The target was the DUF2470 domain-containing protein from Coriobacteriia.

Target sequence: MTNERKRRGTMDRETSNAAAPDAVEAVVKRLNANHANTLALCAVLSVCEARMPYREAEALIDARPELRLSTQNAHALVRIMIDCGGVEAVEVSEPDCAPDAQPEDMPVGYTVETTAAGRAALERFEPTRRFAETLRDEPAGYAHVYAAVLALCAENGGATKTAIERALSGDEALSAPKQVYPSHFISKLETVGGLAWDGSWKTTEPGRQMLAMVG

Starting minibinder sequence: SRRRRIRELEEEVEELFEEAGEALYENRRIMREKFADFGDEEAEFLQEFERIKKALNAARDDGSEEAYRRIRRELRRLLRRLRRLRRRMLREI

Predicted starting complex, target first:
């Protein structure tokens, strides 16, 4: 009779900063499931990079301009990232109950933190990286147009599409070698997170970093 | 039951809003690629989407069945308009 050795499965739980590729792809897939929500979900991952109470995270996420055109509120966006493995939730007892609080007055809270898979997925959507890729894939003459749009939308509480069109009127980059419209630049900047709609087009904090890249 | 009917209505509205968000995003991508000027129409769709989102957030907090029915009608109308715009833009390619 032969002794059958058990398959080795006794690895220690050393889940340091390395993320499994399948876990990263699950988060990336969810980030792209409805493109209206991609930037808002990235904001969830960014806010939660340091562990914090859920209520604090919700308030910070809810204030982000990326949420204006998303289809979900901050609570739903956090749930989405928990469900796909981008954010970890850990239950805790509420520490600040009044001394005379009854057991039914002690709600269960939780903390949230972006996982290693969430961090790796977020790096694929890093705004300045995506903007650099856009610049590389487009004519060099577009860089100053992006700078003009970002600068205009950083001032005076933002800019309307009409104001952007007027500011770009007559710029030779828009007509040579091919016709391109101001909406091209607005859409590209929104896609990479440089502009956000909030009653007007407004340059975001990443957008200010992009302006420094091209200004 | 009534509770099931209300929950189904809520789920339908959420699905319609997801569809409207994706449709609005895709229309704006086509504008980026093809461009004819759809200027005022874009602004109108962005403002309408934001208005509906505010109404839906309030309904999520409030839970009113009547609010959800009203939002459903608005989303169905918005989706028809977004799809018509998309067809128009694709013909101009």
């Amino acid at each position: 009779m032969t002794n059958e050795r058990k398959r080795r499965g006794t690895m220690d739980r050393e889940t340091s900063n390395a993320a499994a590729p399948d876990a990263v792809e699950a988060v990336v897939k969810r980030l792209n499931a409805n493109h209206a929500n991609t930037l808002a979900l990235c904001a969830v991952l960014s806010v939660c990079e340091a562990r914090m109470p859920y209520r604090e995270a919700e308030a910070l996420i809810d204030a982000r301009p990326e949420l204006r055109l998303s289809t979900q509120n901050a609570h739903a966006l956090v749930r989405i990232m928990i469900d796909c493995g981008g954010v970890e939730a850990v239950e805790v007892s509420e520490p600040d109950c009044a001394p005379d609080a009854q057991p039914e007055d002690m709600p269960v809270g939780y903390t949230v933190e972006t996982t290693a898979a969430g961090r790796a997925a977020l790096e694929r959507f890093e705004p300045t990286r995506r903007f650099a890729e856009t610049l590389r894939d487009e004519p060099a003459g577009y860089a100053h147009v992006y700078a003009a749009v970002l600068a205009l939308c950083a001032e005076n509480g933002g800019a309307t599409k009409t104001a952007i069109e007027r500011a770009l009127s007559g710029d030779e980059a828009l007509s040579a070698p091919k016709q391109v419209y101001p909406s091209h630049f607005i859409s590209k900047l929104e896609t990479v997170g440089g502009l956000a709609w909030d009653g007007s087009w407004k340059t975001t904090e990443p957008g200010r970093q992009m302006l420094a890249m091209v200004g | 039951s009534r509770r099931r009917r209300i929950r189904e209505l809520e789920e339908e509205v959420e699905e319609l809003f997801e569809e409207a968000g994706e449709a609005l995003y895709e229309n704006r991508r086509i504008m980026r690629e093809k461009f004819a000027d759809f200027g005022d129409e874009e602004a109108e769709f962005l403002q309408e989407f934001e208005r509906i989102k505010k109404a839906l957030n309030a309904a999520r907090d409030d839970g009113s069945e009547e609010a959800y029915r009203r939002i459903r009608r608005e989303l169905r109308r918005l989706l028809r308009r977004l799809r018509r715009l998309r067809r128009r833009m694709l013909r101009e390619i």

All structures, and whether each edit helped or hurt binding, were predicted by computation and never checked by measurement.

The first round tried Arg60Tyr, which ranked lower than the starting design. Arg60, on the binder's second helix, had hydrogen-bonded to the backbone of target Thr71. With tyrosine there, the binder could not be placed reliably, so its new contacts were unknown. A stiff aromatic ring may have been a poor substitute for a long, flexible hydrogen-bond donor. The starting design remained the parent, the design on which the next edit was made.

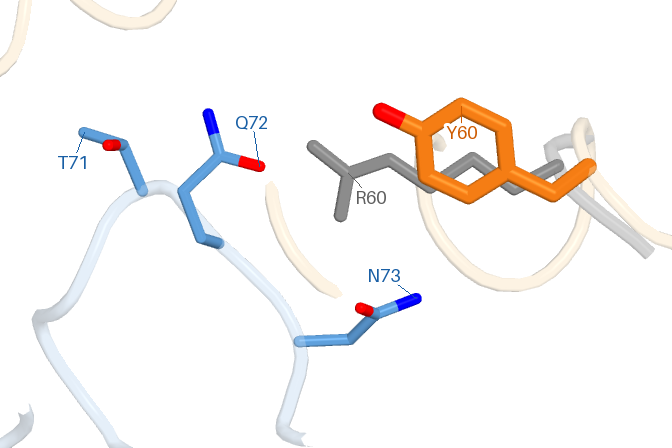
Arg60Tyr is overlaid on the parent's pose near target Thr71, Gln72 and Asn73, with the old side chain in gray, the new one in orange and target residues in blue. Throughout, dashed lines are the polar contacts of just the one model drawn; a bond that most other predictions lack is treated as absent in the text.

Phe17Lys, on the binder's first helix, came out far behind in the prediction. The phenylalanine had rested against target Thr71, whereas the variant had no dependable binding arrangement. Trading a broad nonpolar ring for a flexible, charged chain probably removed useful packing against the threonine.

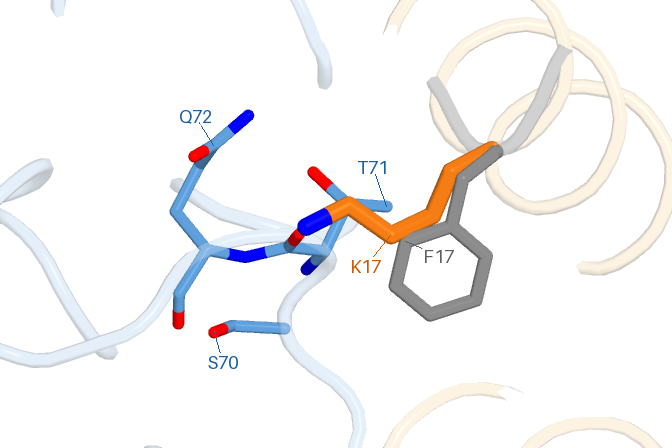
Phe17Lys is overlaid on the parent's pose beside target Ser70, Thr71 and Gln72.

Glu22Gln, also on the first helix, made the design more likely to bind, by the model. The glutamate had hydrogen-bonded to the side chain and backbone of target His35, and the glutamine bonded to neighboring Asn34 instead. Binder Glu18 meanwhile gave up its hydrogen bonds to target Asn34 and Thr71 and packed against Gln72. A neutral amide, able both to donate and to accept hydrogen bonds, may have suited this target loop better than another acid close to Glu18. This variant became the parent.

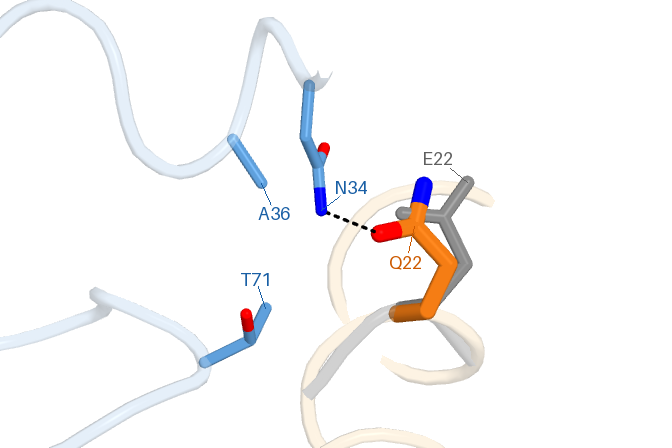
Glu22Gln appears with target Asn34, Ala36 and Thr71, with the earlier binder superimposed on the new pose.

The next round, Arg28Met, ranked lower than the new parent. Arg28, on the first helix, had formed a salt bridge with target Glu190, while methionine lay against target Leu69. New contacts appeared elsewhere, including a hydrogen bond from binder Glu14 to target Asn73, but binder Lys53 lost its bond to target Ser70. The gains apparently did not make up for the lost charge pair and hydrogen bond.

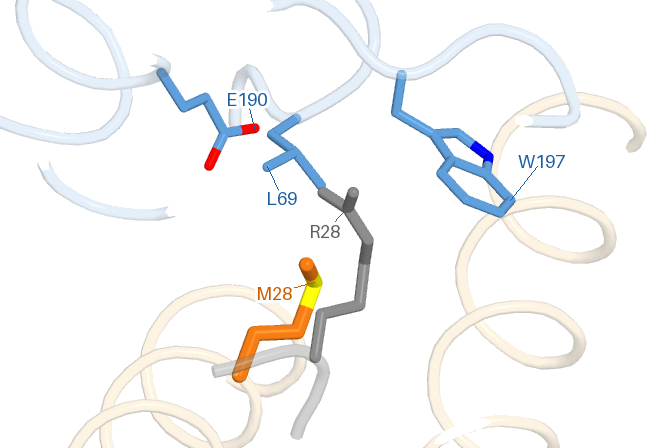
Arg28Met is shown with target Leu69, Glu190 and Trp197.

With Gly21Asp, the design was much less likely to bind, by the model. Gly21, on the first helix, had only grazed target Thr71, and no trustworthy pose emerged for the variant. Glycine lets a helix approach another surface closely, so the likely problem was a charged side chain in a place with little room for one.

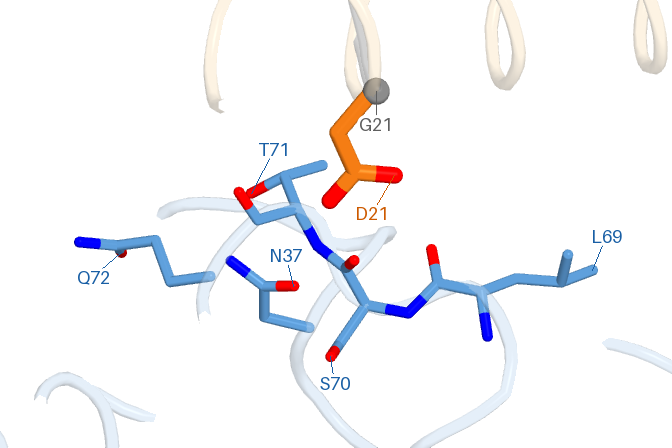
Gly21Asp is overlaid on the parent's pose among target Asn37, Leu69, Ser70, Thr71 and Gln72.

Arg32Val, late in the first helix, came out behind in the prediction. In this parent, the arginine paired with target Glu190 and leaned on Trp201. Valine packed against target Ser183, Ile186 and Trp201, and its backbone hydrogen-bonded to Lys161. Binder Arg29 gained a bond to target Ser187, while binder Lys53 again lost its bond to Ser70. The lost polar contacts may have mattered, as may valine's branching close to the backbone, which is unfavorable in a helix.

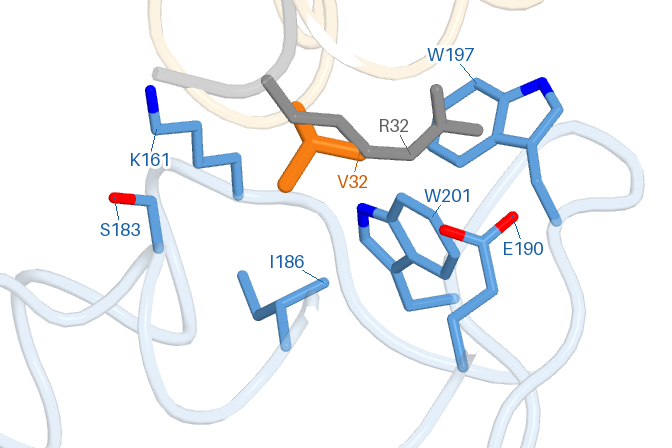
Arg32Val is shown among target Lys161, Ser183, Ile186, Glu190, Trp197 and Trp201.

Ala36Asn, in the loop between the binder's helices, ranked higher. Alanine had been only marginally in contact with target Lys161, whereas asparagine packed against target Tyr181. Binder Arg32 also gained packing and a backbone hydrogen bond with target Ser183, and binder Ala43 settled against target Trp197. The larger, polar side chain seemed to help seat this whole end of the binder. The edit was carried forward alongside Glu22Gln.

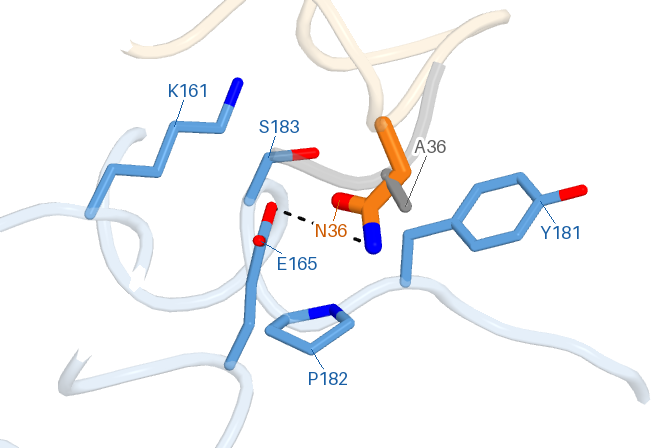
Ala36Asn appears with target Lys161, Glu165, Tyr181, Pro182 and Ser183, with the earlier binder superimposed on the new pose.

At the same position, Asn36Gly ranked far lower. The contact with target Tyr181 disappeared, and glycine found no lasting partner. Binder Arg32 and Ala43 lost their recent packing on target Ser183 and Trp197, although binder Glu18 gained a hydrogen bond to target Gln72. Besides removing a side chain, glycine probably loosened the loop that positioned those residues. Asn36 stayed.

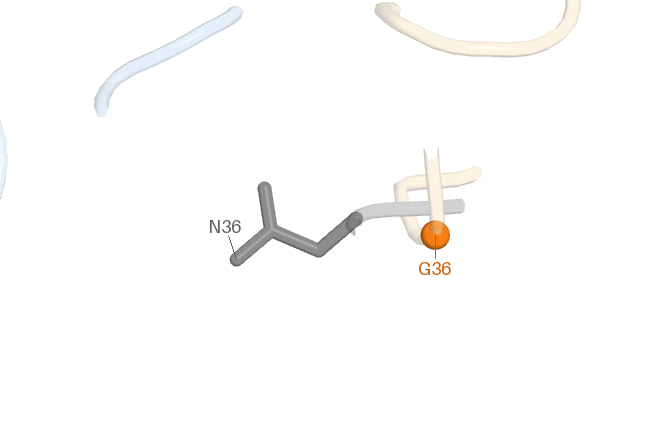
Asn36Gly is shown with the earlier binder superimposed on the new pose and no target residue near enough to draw.

Phe35Pro, next door in the loop, came out ahead in the prediction. Despite its size, the phenylalanine had merely brushed target Ser183. Proline packed against target Tyr181, taking over that contact from binder Asn36. Proline rings often sit well against aromatic faces and also restrict the backbone, and either property could have helped. The edit joined the parent.

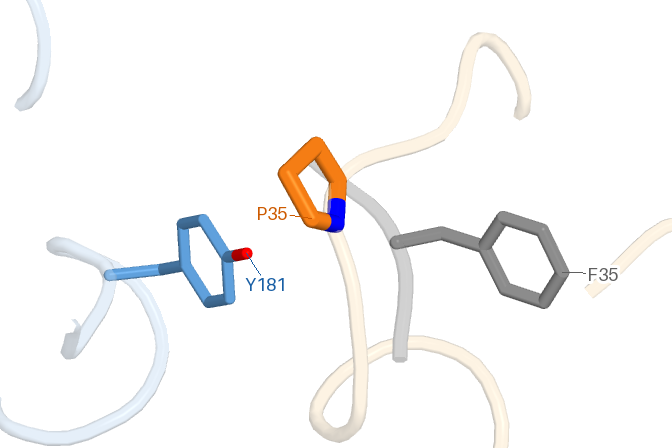
Phe35Pro is shown beside target Tyr181.

Glu33Val, near the end of the first helix, left the design much less likely to bind, by the model. Both side chains had only a glancing contact with target Tyr181, and nothing else changed at the interface, so the contacts did not explain the result. An effect on the helix as it led into the loop was possible.

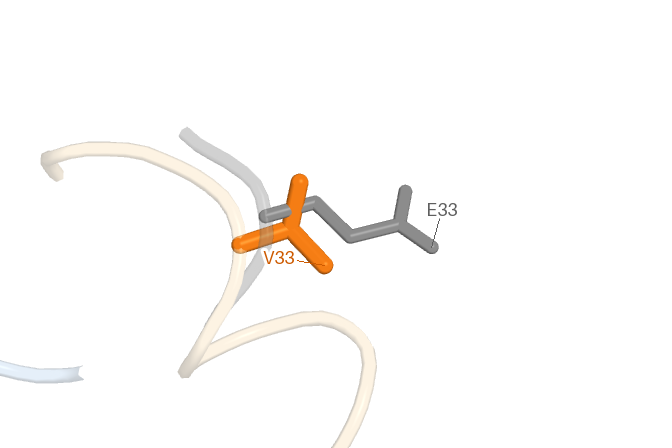
Glu33Val is shown with no target residue within drawing range.

On the second helix, Asn57Ile ranked higher than the parent. Asparagine had scarcely reached target Asp62 and Asn73, and isoleucine packed against both. One turn away, binder Lys53 gained packing on target Leu67 and Arg68 and a hydrogen bond to Asn73. Although its partners were polar, the bulkier nonpolar side chain may have filled the space better and steadied the lysine. Ile57 was kept for later rounds.

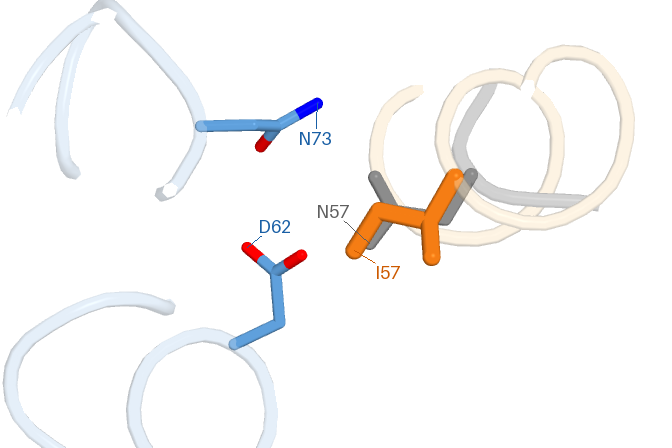
Asn57Ile is shown with target Asp62 and Asn73.

Ala43Glu, earlier on the second helix, came out about level in the prediction. Glutamate lay against target Trp197 just as alanine had, while binder Lys53 lost its new contacts with target Leu67, Arg68 and Asn73. The position seemed to accept a longer, charged side chain without profiting from it, and the parent kept alanine.

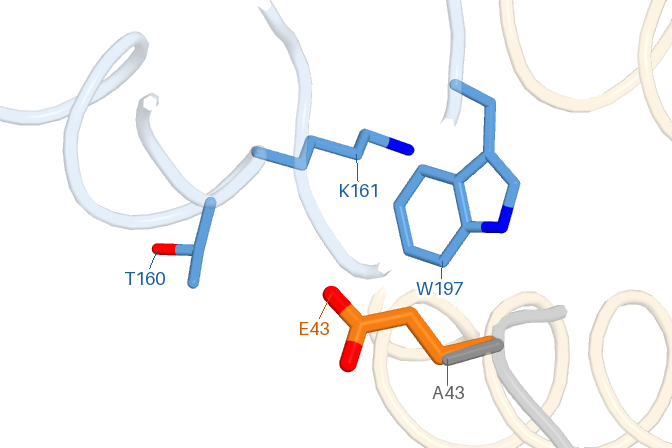
Ala43Glu is shown near target Thr160, Lys161 and Trp197.

Met31Ser, on the first helix, fell far behind in the prediction. Methionine had made only faint contact with target Lys161, yet the serine variant could not be positioned with any certainty. So slight a contact hardly accounted for the drop. Methionine may instead have supported the binder's own fold, a role that a small, polar residue with less preference for helices would fill poorly.

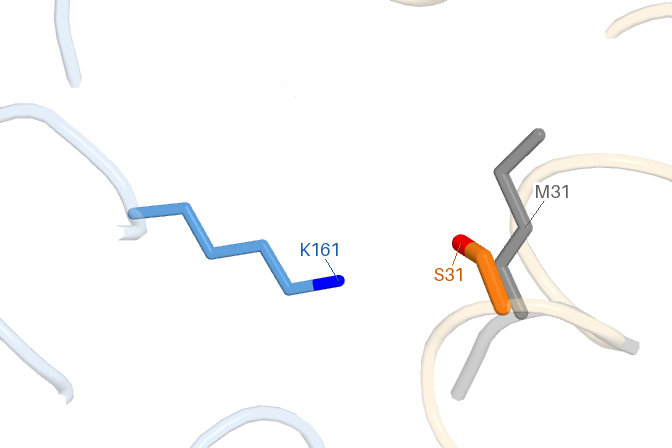
Met31Ser is shown beside target Lys161.

Arg32Ala ranked about the same as the parent. By then the arginine packed on target Ser183 and Ser187, with a hydrogen bond from its backbone to Ser183. Alanine only skimmed those residues and His184. Elsewhere, binder Glu42 gained a salt bridge with target Lys161, and binder Lys53 lost its bond to target Asn73. The arginine thus looked dispensable here, suggesting that valine's shape had contributed to its earlier cost, although the two edits were made on different parents. Arg32 was retained.

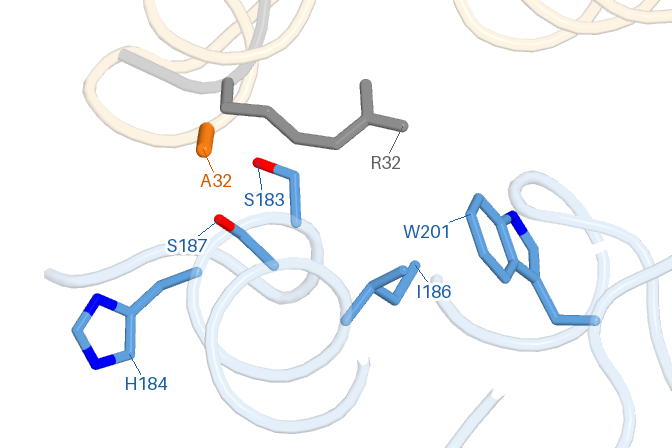
Arg32Ala is shown among target Ser183, His184, Ile186, Ser187 and Trp201.

Phe17Gln made binding far less likely, by the model. Like the phenylalanine, glutamine packed against target Thr71 and Gln72, and it added hydrogen bonds with Thr71 and Asn73. The binder shifted, however, bringing its Gly21 and Phe49 into new contacts with Thr71. Binder Gln22 and Arg32 lost their hydrogen bonds to target Asn34 and Ser183, and binder Tyr25 came off target Ala36. Together with the lysine result, this suggested that the nonpolar ring held the binder in an orientation that polar replacements could not maintain. The parent was unchanged.

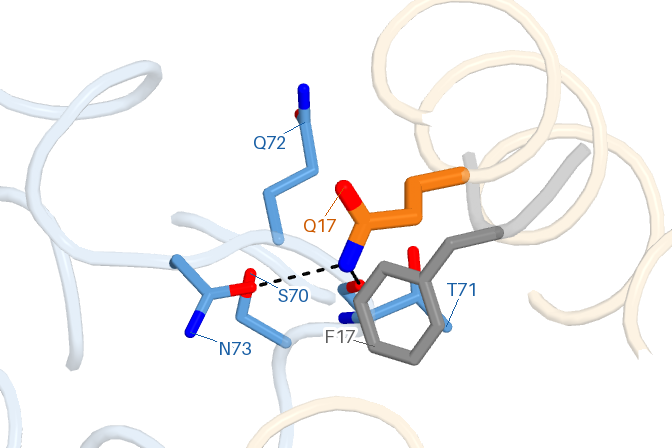
Phe17Gln is shown with target Ser70, Thr71, Gln72 and Asn73.

The best design overall was Glu22Gln+Phe35Pro+Ala36Asn+Asn57Ile, which ranked far higher than the starting design and had a confidently predicted interface.

Final sequence: SRRRRIRELEEEVEELFEEAGQALYENRRIMREKPNDFGDEEAEFLQEFERIKKALIAARDDGSEEAYRRIRRELRRLLRRLRRLRRRMLREI

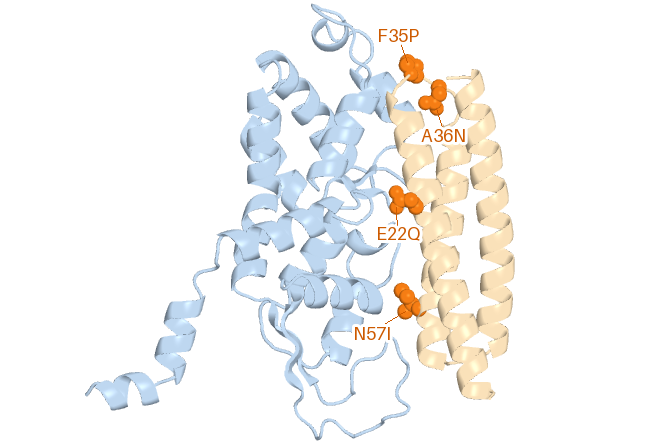
The whole final complex is shown with the target in pale blue, the binder in pale orange and the side chains that differ from the start as orange spheres.

The predictions favored a binder that fitted closely around the target loop from Leu69 to Asn73. That meant an aromatic ring at binder position 17, glycine at 21, and nonpolar Leu46 and Phe49 against target Leu69, with binder Lys53 supplying hydrogen bonds and Ile57 packing beside it. A neutral amide at binder position 22 suited target Asn34, and proline at 35, followed by asparagine, suited the region around target Tyr181. Binder Arg28, Glu50 and Arg60 ended up in salt bridges with target Glu190, Arg68 and Glu58, respectively. Positions 46, 49, 50 and 53 were never edited, so their roles rested on modelled contacts alone.

Alanine was tolerated at binder position 32 and glutamate at 43. The predictions argued against polar replacements at 17, aspartate at 21, methionine at 28, serine at 31, valine at 32 or 33, glycine at 36 and tyrosine at 60. They also warned against treating a residue as free to change just because it made little contact with the target.